The target was a thioesterase domain-containing protein from Pseudomonadota.

Target sequence: MQSPSREATLAQWIAQEQAMRERLASPGSLSLAEVSALSPAEFFDGIGNGELPSPPIGTLLDFIPIEWSAGHFVFQGTPDSRHYNPLGSVHGGYAATLLDSCMGCAIHTRLNKGQG

Starting binder: MARRRRRRSAVLRVRPLNPDDDKPQFAIEFSTNSSDKEEISKVALFAFRAAMRELREAARNGGGDDAEIEIAIPFEDDEELEELLRELEAE

Backbone model:
């Protein structure tokens, strides 16, 4: 089976945004012990299904998880005027935060249960 | 069947979404076929630094909001990743 085209993949992620926003729970944090008690699949599926709290920074910056599997993670960001510099462009720190979050989550997908 | 070594790689992508919309949206994707946590941490660090460099360059040229970036990193081993990190920091 051929992989979807780039445009089809991007369209899929756009469509998934609305569904994900409806499922995500209120923001909150888990302790290291609580995270370590879950496999990566349990942890990210729990966030995506609304069974675990969403990461608070994602609420502040308006970015959401879209897709994940072992060694793979996608975030989608939707910045608005609250995230602009004084000249009306998206602040560079917005992108840096999403990059950091995406890569940290991708690393997490390769952890064993009990490693956090 | 011949035994084939799986090449390792990582890709970081920053992709604009809805480019005709009046609101910026974008997706950030990271993917790797490595299963070694230390390798993943190193290649992710390299990808992050390279992507931030490209984003800063795009911002200086006035195009940061619609920048499309792909950092594709084939690698063989940990030593190669360490060399890539040293070279990037020397820039």
């Amino acid at each position: 089976m051929q992989s979807p085209s780039r445009e089809a993949t991007l369209a899929q992620w756009i469509a998934q945004e609305q569904a994900m926003r409806e499922r995500l729970a209120s923001p909150g944090s888990l302790s290291l012990a609580e995270v370590s008690a879950l496999s990566p699949a349990e942890f990210f599926d729990g966030i995506g299904n609304g069974e675990l709290p969403s990461p608070p920074i994602g609420t502040l910056l308006d970015f959401i998880p879209i897709e994940w599997s072992a060694g793979h993670f996608v975030f989608q960001g939707t910045p608005d005027s609250r995230h602009y510099n004084p000249l009306g462009s998206v602040h560079g720190g917005y992108a840096a935060t999403l990059l950091d979050s995406c890569m940290g989550c991708a690393i997490h997908t390769r952890l064993n249960k009990g490693q956090g | 069947m011949a035994r084939r070594r799986r090449r390792r790689s990582a890709v970081l992508r920053v992709r604009p979404l809805n480019p005709d919309d009046d609101k910026p949206q974008f997706a950030i994707e990271f993917s790797t076929n490595s299963s070694d946590k230390e390798e993943i941490s190193k290649v992710a660090l390299f990808a992050f630094r390279a992507a931030m460099r490209e984003l800063r360059e795009a911002a200086r040229n006035g195009g940061g909001d619609d920048a499309e970036i792909e950092i594709a990193i084939p690698f063989e081993d940990d030593e190669e990743l360490e060399e890539l990190l040293r070279e990037l920091e020397a820039e």

All structures and effects on binding here are computed estimates, and none was measured.

The first variant, N18H+S31A+N33R, was predicted to make the starting binder far less sticky toward the target. Binder S31 had rested against target H72, while loop residues N18 and N33 had only grazed target I14 and R110. The variant could not be placed reliably on the target, so no single mutation could be blamed, and the starting design remained the current lead.

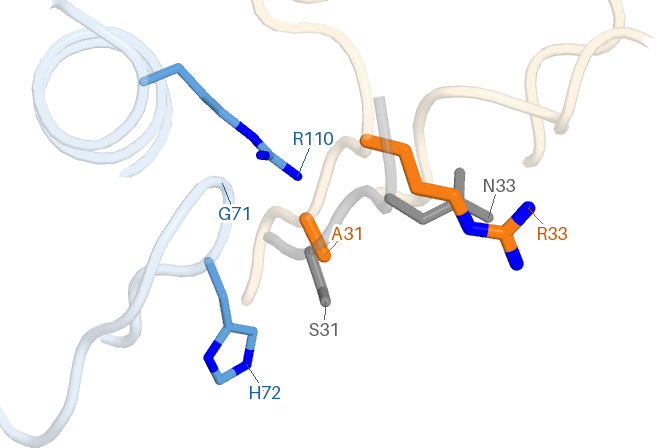
S31A and N33R near target G71, H72 and R110, with old side chains gray, new ones orange and target residues blue. In every panel, a dashed line is a polar contact in that particular model; the text counts only contacts that most of the models share.

F26I+E29R sharply reduced predicted binding. Both positions lay on the binder's second strand, which paired with the target's sheet. Binder F26 had packed against target P79, Y94 and L98, and binder E29 against target W13, H72 and V74. Losing the ring or reversing the charge could have mattered, but no dependable complex emerged to show which.

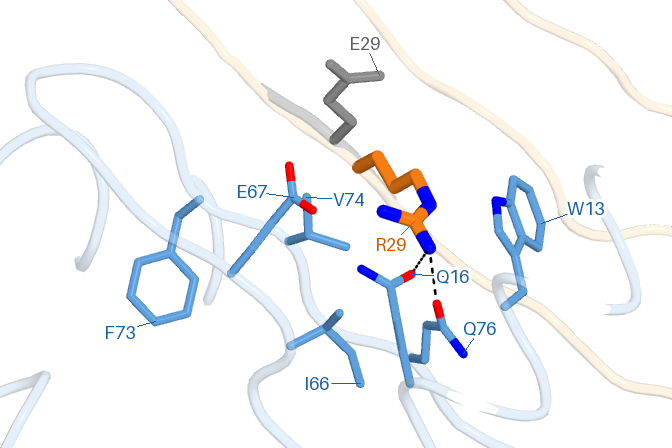
E29R with target W13, V74, Q76 and nearby residues.

The F30Y variant was expected to bind much more weakly, and it also lacked a reliable binding mode. Binder F30 had made a backbone hydrogen bond to target F73 and packed on target M103 and A106. A hydroxyl may have been awkward on that nonpolar patch, though the starting complex may simply have been easy to upset.

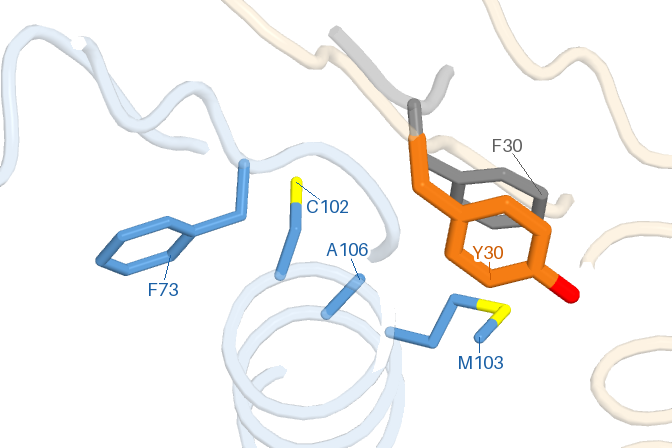
F30Y with target F73, C102, M103 and A106.

Against the current lead, D22G was predicted to give a better binder, and it was carried forward. Neither residue at this loop position touched the target consistently, so contacts did not explain the gain. Glycine may have let the loop bend more comfortably, or removing a negative charge may have helped.

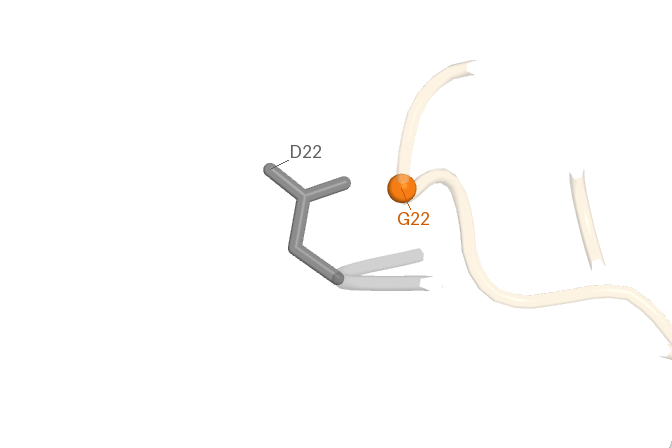
D22G, with no target residue close enough to be drawn.

Q25L made the binder less sticky in the prediction and was dropped. On the second strand, binder Q25 had hydrogen-bonded to target E17 and T78. Leucine still packed on T78 but could make neither bond, a plausible cost at this stage. Binder R15 and L17 also shifted toward target W13, giving up other contacts.

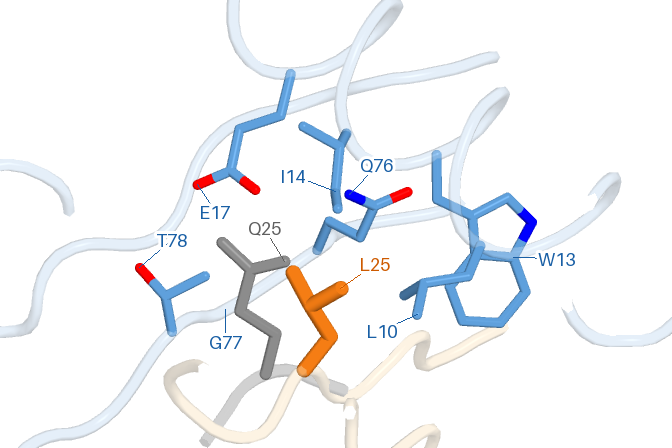
Q25L with target W13, E17, T78 and nearby residues.

P16L+K23R+S31T boosted predicted binding and became the current lead. Binder K23 had made no lasting contact, whereas R23 reached from its loop to form salt bridges with target D62 and D80 and hydrogen bonds with the side chain and backbone of target T78. Binder T31 kept serine's hydrogen bond to target H72, and binder L16 lost proline's faint touch on target L10. Arginine's broad, charged tip looked the likeliest contributor, but it was not tested alone.

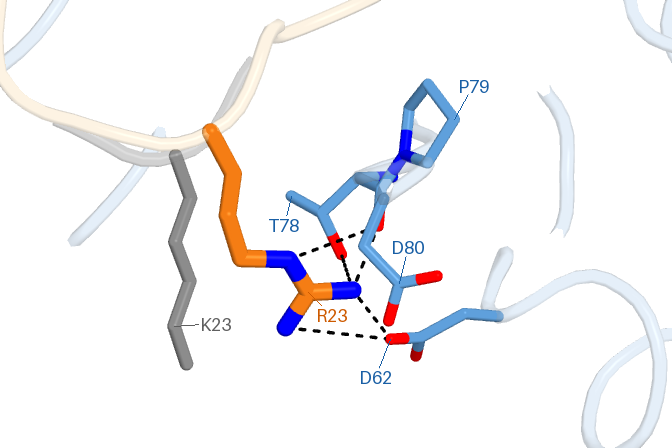
K23R with target D62, T78, P79 and D80.

All told, L17W+A27H+T31Y was expected to bind about as well as the current lead, and it was not kept. On the binder's first strand, W17 added target R6 to leucine's contacts with target T9, L10 and W13. Binder H27 gained a hydrogen bond to target W13 and packing on V74, while binder Y31 lay against target H72 without threonine's hydrogen bond. Gains and losses may have cancelled.

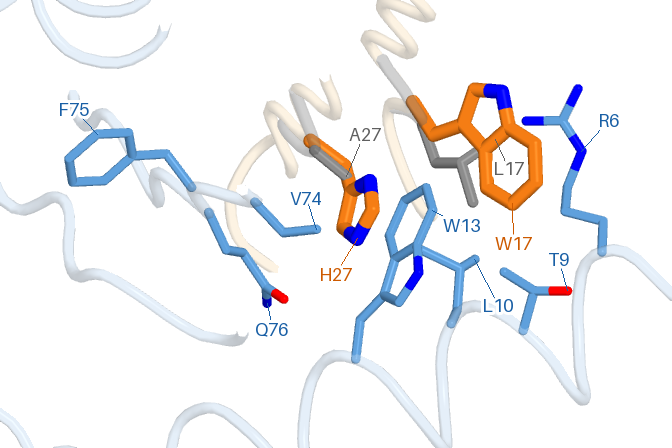
L17W and A27H with target R6, T9, L10, W13, V74, F75 and Q76.

L17Y+I40M was predicted to improve on the current lead and replaced it. Like tryptophan, binder Y17 spanned R6, T9, L10 and W13 on the target's first helix. M40, on the binder's first helix, packed on target I107 and R110 as isoleucine had. The ring's wider coverage or methionine's flexibility could have helped, and the pair did not separate the two.

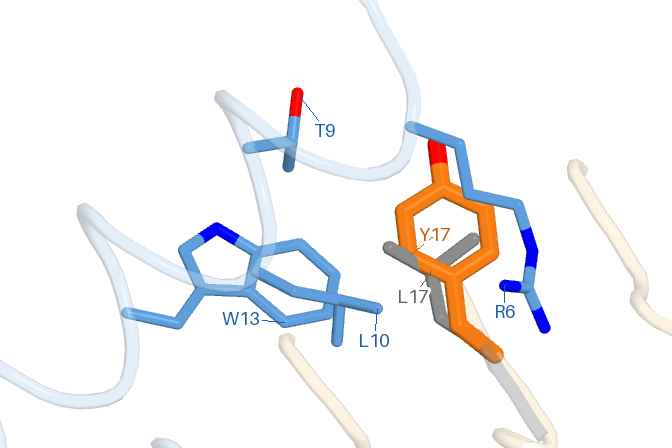
L17Y with target R6, T9, L10 and W13.

G63Q left the modelled binder about as sticky as before and was not adopted. Binder G63, in a loop, had only brushed target S89, and glutamine found no regular partner. Binder R23 lost a hydrogen bond to the backbone of target P79, apparently at little cost.

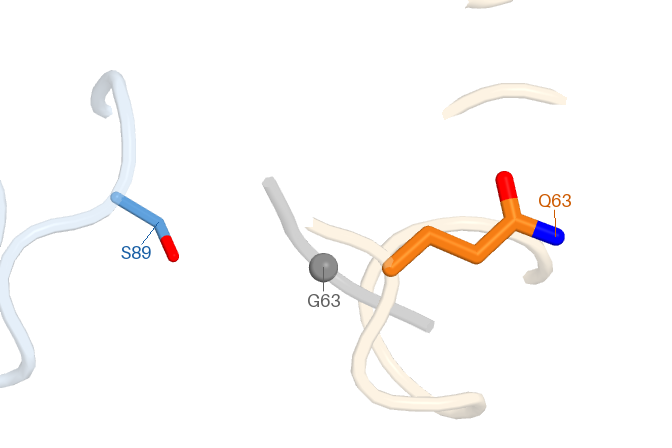
G63Q near target S89.

P24E+S35W+G64S, all in binder loops, reduced predicted binding. Binder P24 had packed on target P79 and V90, but glutamate only skimmed that area, and a charge was probably a poor substitute for proline's compact nonpolar ring. Binder W35 gained packing on target R110, while binder S64 lost glycine's light touch on target S89. The individual effects were unresolved, and none was kept.

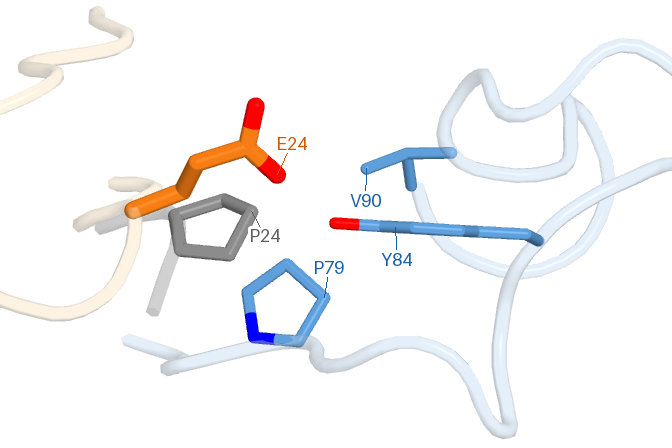
P24E with target P79, Y84 and V90.

The A27R variant was expected to bind much like the current lead, which stayed in place. Binder A27 had touched only target W13. Arginine added packing on target I66 and V74 and hydrogen bonds to target Q16 and Q76, although binder Y17 lost target R6. This strand position evidently had room for a long side chain, but the extra contacts brought no net benefit.

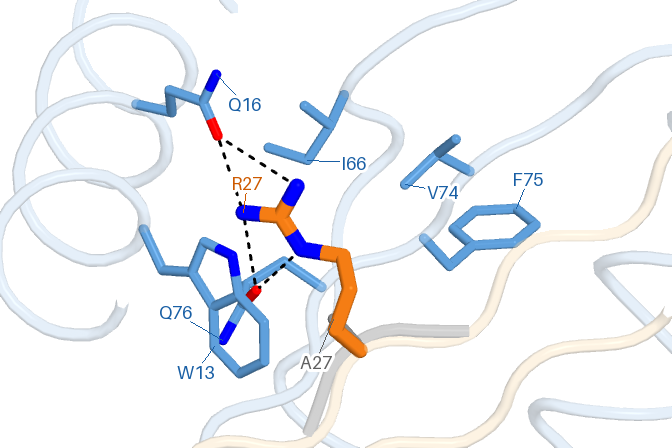
A27R with target W13, Q16, I66, V74, F75 and Q76.

Compared with the current lead, R23K+S34Y was predicted to be a poorer binder. Binder K23 kept the salt bridge to target D62, but lost the one to D80 and the hydrogen bonds to the target backbone at T78 and P79. Binder position 34 hardly met target R110 with either side chain. This again suggested that arginine could engage more partners here than lysine, although S34Y may have contributed. Arginine stayed.

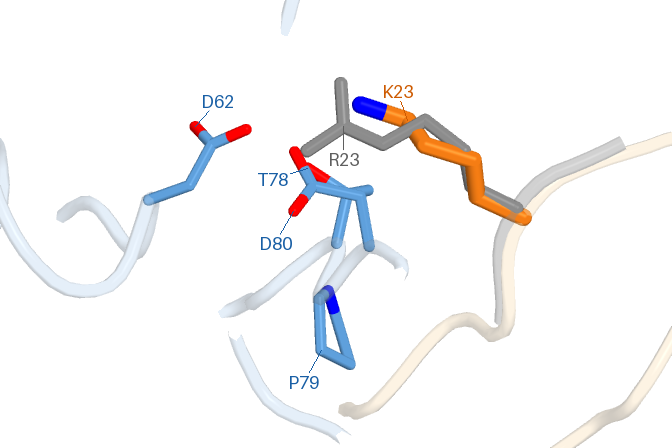
R23K with target D62, T78, P79 and D80.

A27V made the binder neither clearly more nor less sticky in the prediction. Valine kept alanine's contact with target W13 and added target Q76, while binder R23 and F26 lost contacts with target P79. A branched side chain that suits strands offered no advantage, and alanine was retained.

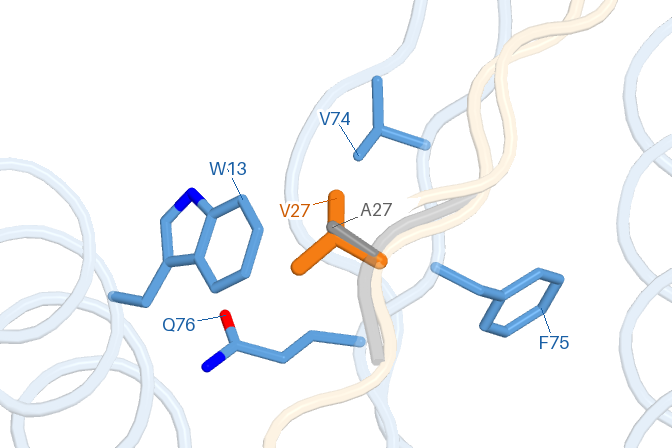
A27V with target W13, V74, F75 and Q76.

Q25Y+F48L+D66Y lowered predicted binding and was set aside. Binder Q25 by now packed on target L10 and W13, and tyrosine added target I14 and T78. On the binder's first helix, L48 still met target A96 and L99 but fell short of M103, which phenylalanine had reached. In a binder loop, Y66 replaced aspartate's salt bridge to target R6 with packing alone. Either loss, or crowding by the ring at position 25, could have outweighed the added contacts.

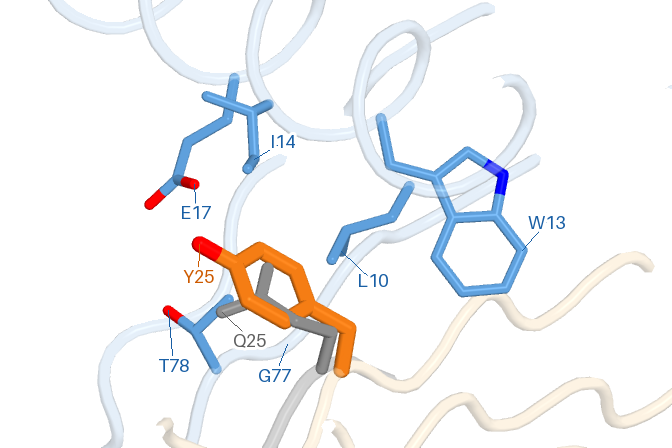
Q25Y with target L10, W13, I14, E17, G77 and T78.

Overall, A27T+M40I+G63N was expected to bind more weakly and was not kept. Binder T27 still touched target W13, binder I40 still packed on target I107 and R110, and binder N63 had no stable partner. Elsewhere, binder F26 slipped off target P79 and V90. Other substitutions at 27 and 63 had been tolerated, which cast some suspicion on the loss of methionine, though its own contacts gave no reason.

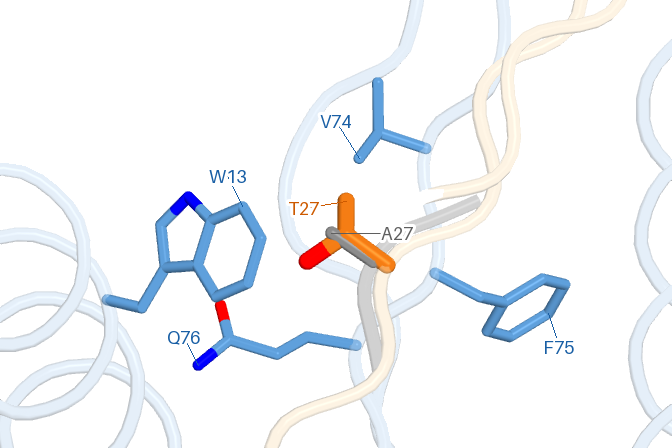
A27T with target W13, V74, F75 and Q76.

F26M+F30Y was predicted to roughly match the current lead and did not displace it. Binder M26 kept the backbone bond to target G77 and packing on target Y94 and L98, trading P79 and V90 for A95. Binder Y30 kept its backbone bond and target M103, while binder T32 took over the contact with target A106. Tyrosine at 30 was therefore tolerable here, unlike in the starting design, perhaps because of M26 or the mutations adopted since.

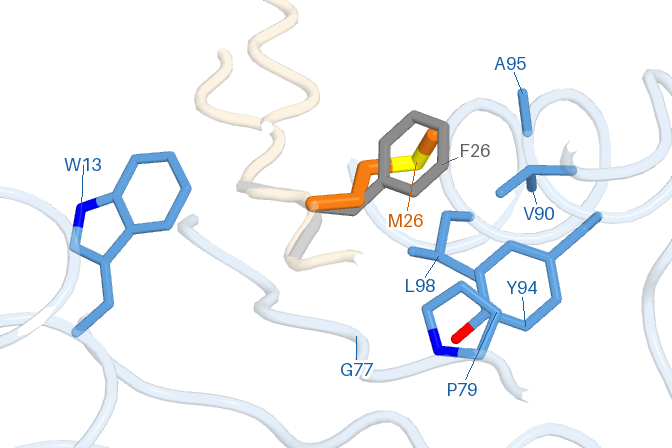
F26M with target G77, P79, V90, Y94, A95, L98 and W13.

F30L+A51L+L55F left the modelled binder far less sticky and was discarded. Binder L30 kept phenylalanine's partners and added target C102. On the binder's first helix, L51 met target A95 instead of L99, and F55 also settled on A95, which L55 had only grazed. The two bulkier residues may have pushed the helix out of position, consistent with binder K37 losing target L111, but the aromatic ring at 30 was lost too.

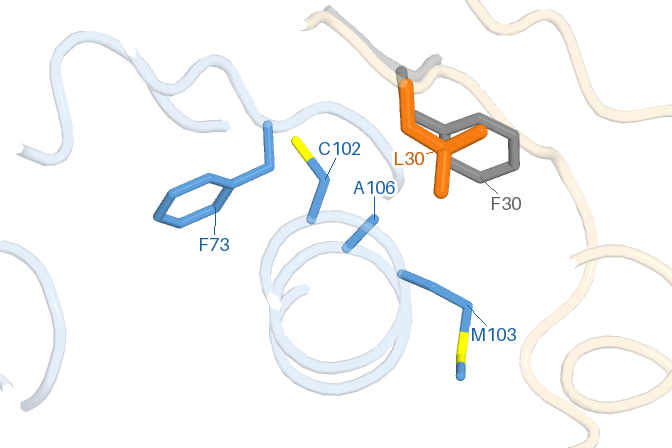
F30L with target F73, C102, M103 and A106.

F30G greatly reduced predicted binding, and phenylalanine stayed. The backbone bond to target F73 survived, but packing on target M103 and A106 vanished. Binder K37 and M40 also lost target L111 and R110, respectively. Glycine probably left a cavity and loosened the strand, suggesting that backbone pairing needed side-chain packing behind it.

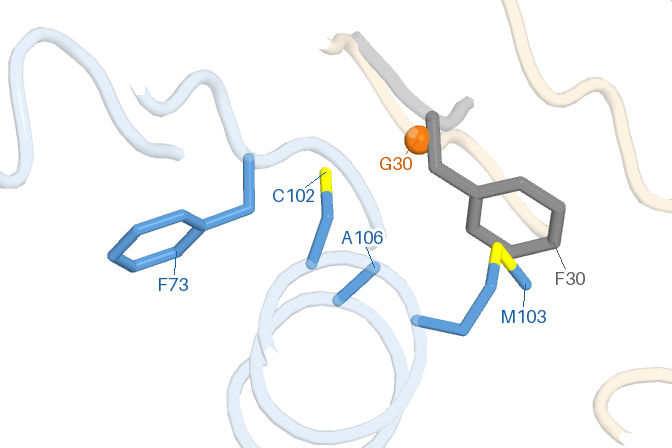
F30G with target F73, C102, M103 and A106.

The T31Q+T32N+M40I variant was expected to bind more weakly than the current lead and was dropped. Binder Q31 packed on target H72 without threonine's hydrogen bond. Binder N32 kept the backbone bonds to target G71 and R110 and added another hydrogen bond to G71, while binder I40 had the same partners as methionine. Removing two strand-favoring threonines may have hurt, and M40I again appeared in a weaker variant without being isolated.

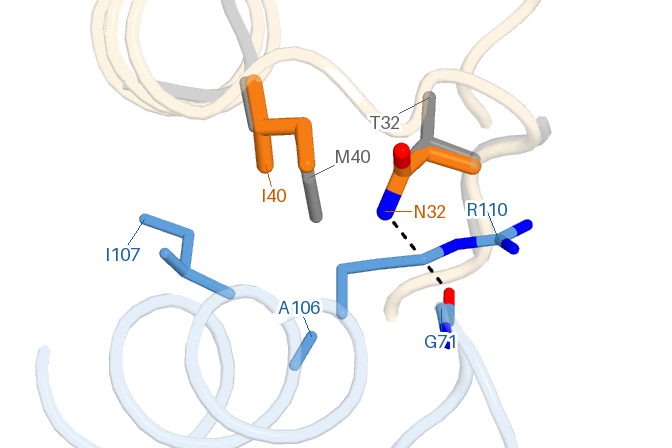
T32N and M40I with target G71, A106, I107 and R110.

The best design overall came from the L17Y+I40M variant and carried P16L+L17Y+D22G+K23R+S31T+I40M. It was predicted to bind far better than the start, with a confidently modelled interface.

Final binder: MARRRRRRSAVLRVRLYNPDDGRPQFAIEFTTNSSDKEEMSKVALFAFRAAMRELREAARNGGGDDAEIEIAIPFEDDEELEELLRELEAE

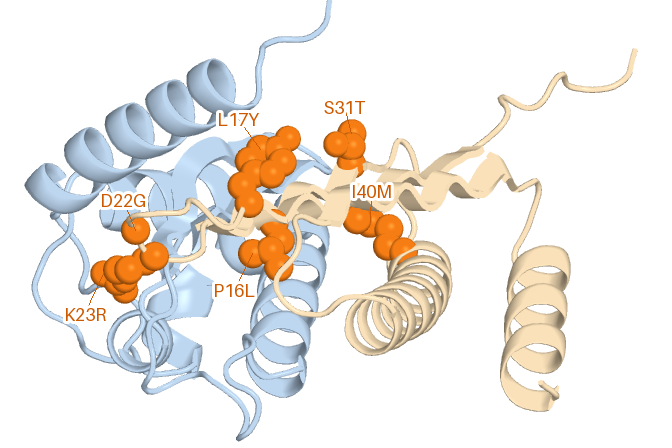
The final complex, with the target pale blue, the binder pale orange and side chains that differ from the start as orange spheres.

For this target, the predictions favored a binder strand pairing through positions 26, 28, 30 and 32 with the backbone of target G77, F75, F73 and G71. They favored nonpolar side chains at binder 26, 28 and 30, covering the target's helix from Y94 to A106. Position 30 needed bulk, with phenylalanine the safest choice and tyrosine dependent on context. The binder's first helix added nonpolar cover through M40, A44, F48, A51 and M52, on target residues including L99, M103 and I107.

Around that core, the favored binder had arginine at 23 for target D62 and D80, tyrosine at 17 along the target's first helix, aspartate at 66 for target R6 and threonine at 31 for target H72, although these were only tested in combinations. Glycine at 22 helped without a steady contact, while positions 27 and 63 tolerated change without gain. The clearest substitutions to avoid were glycine at 30 and leucine in place of glutamine at 25. Less certainly, the predictions argued against a charge replacing binder P24, a smaller residue at 48, added bulk at 51 and 55, and a return to isoleucine at 40.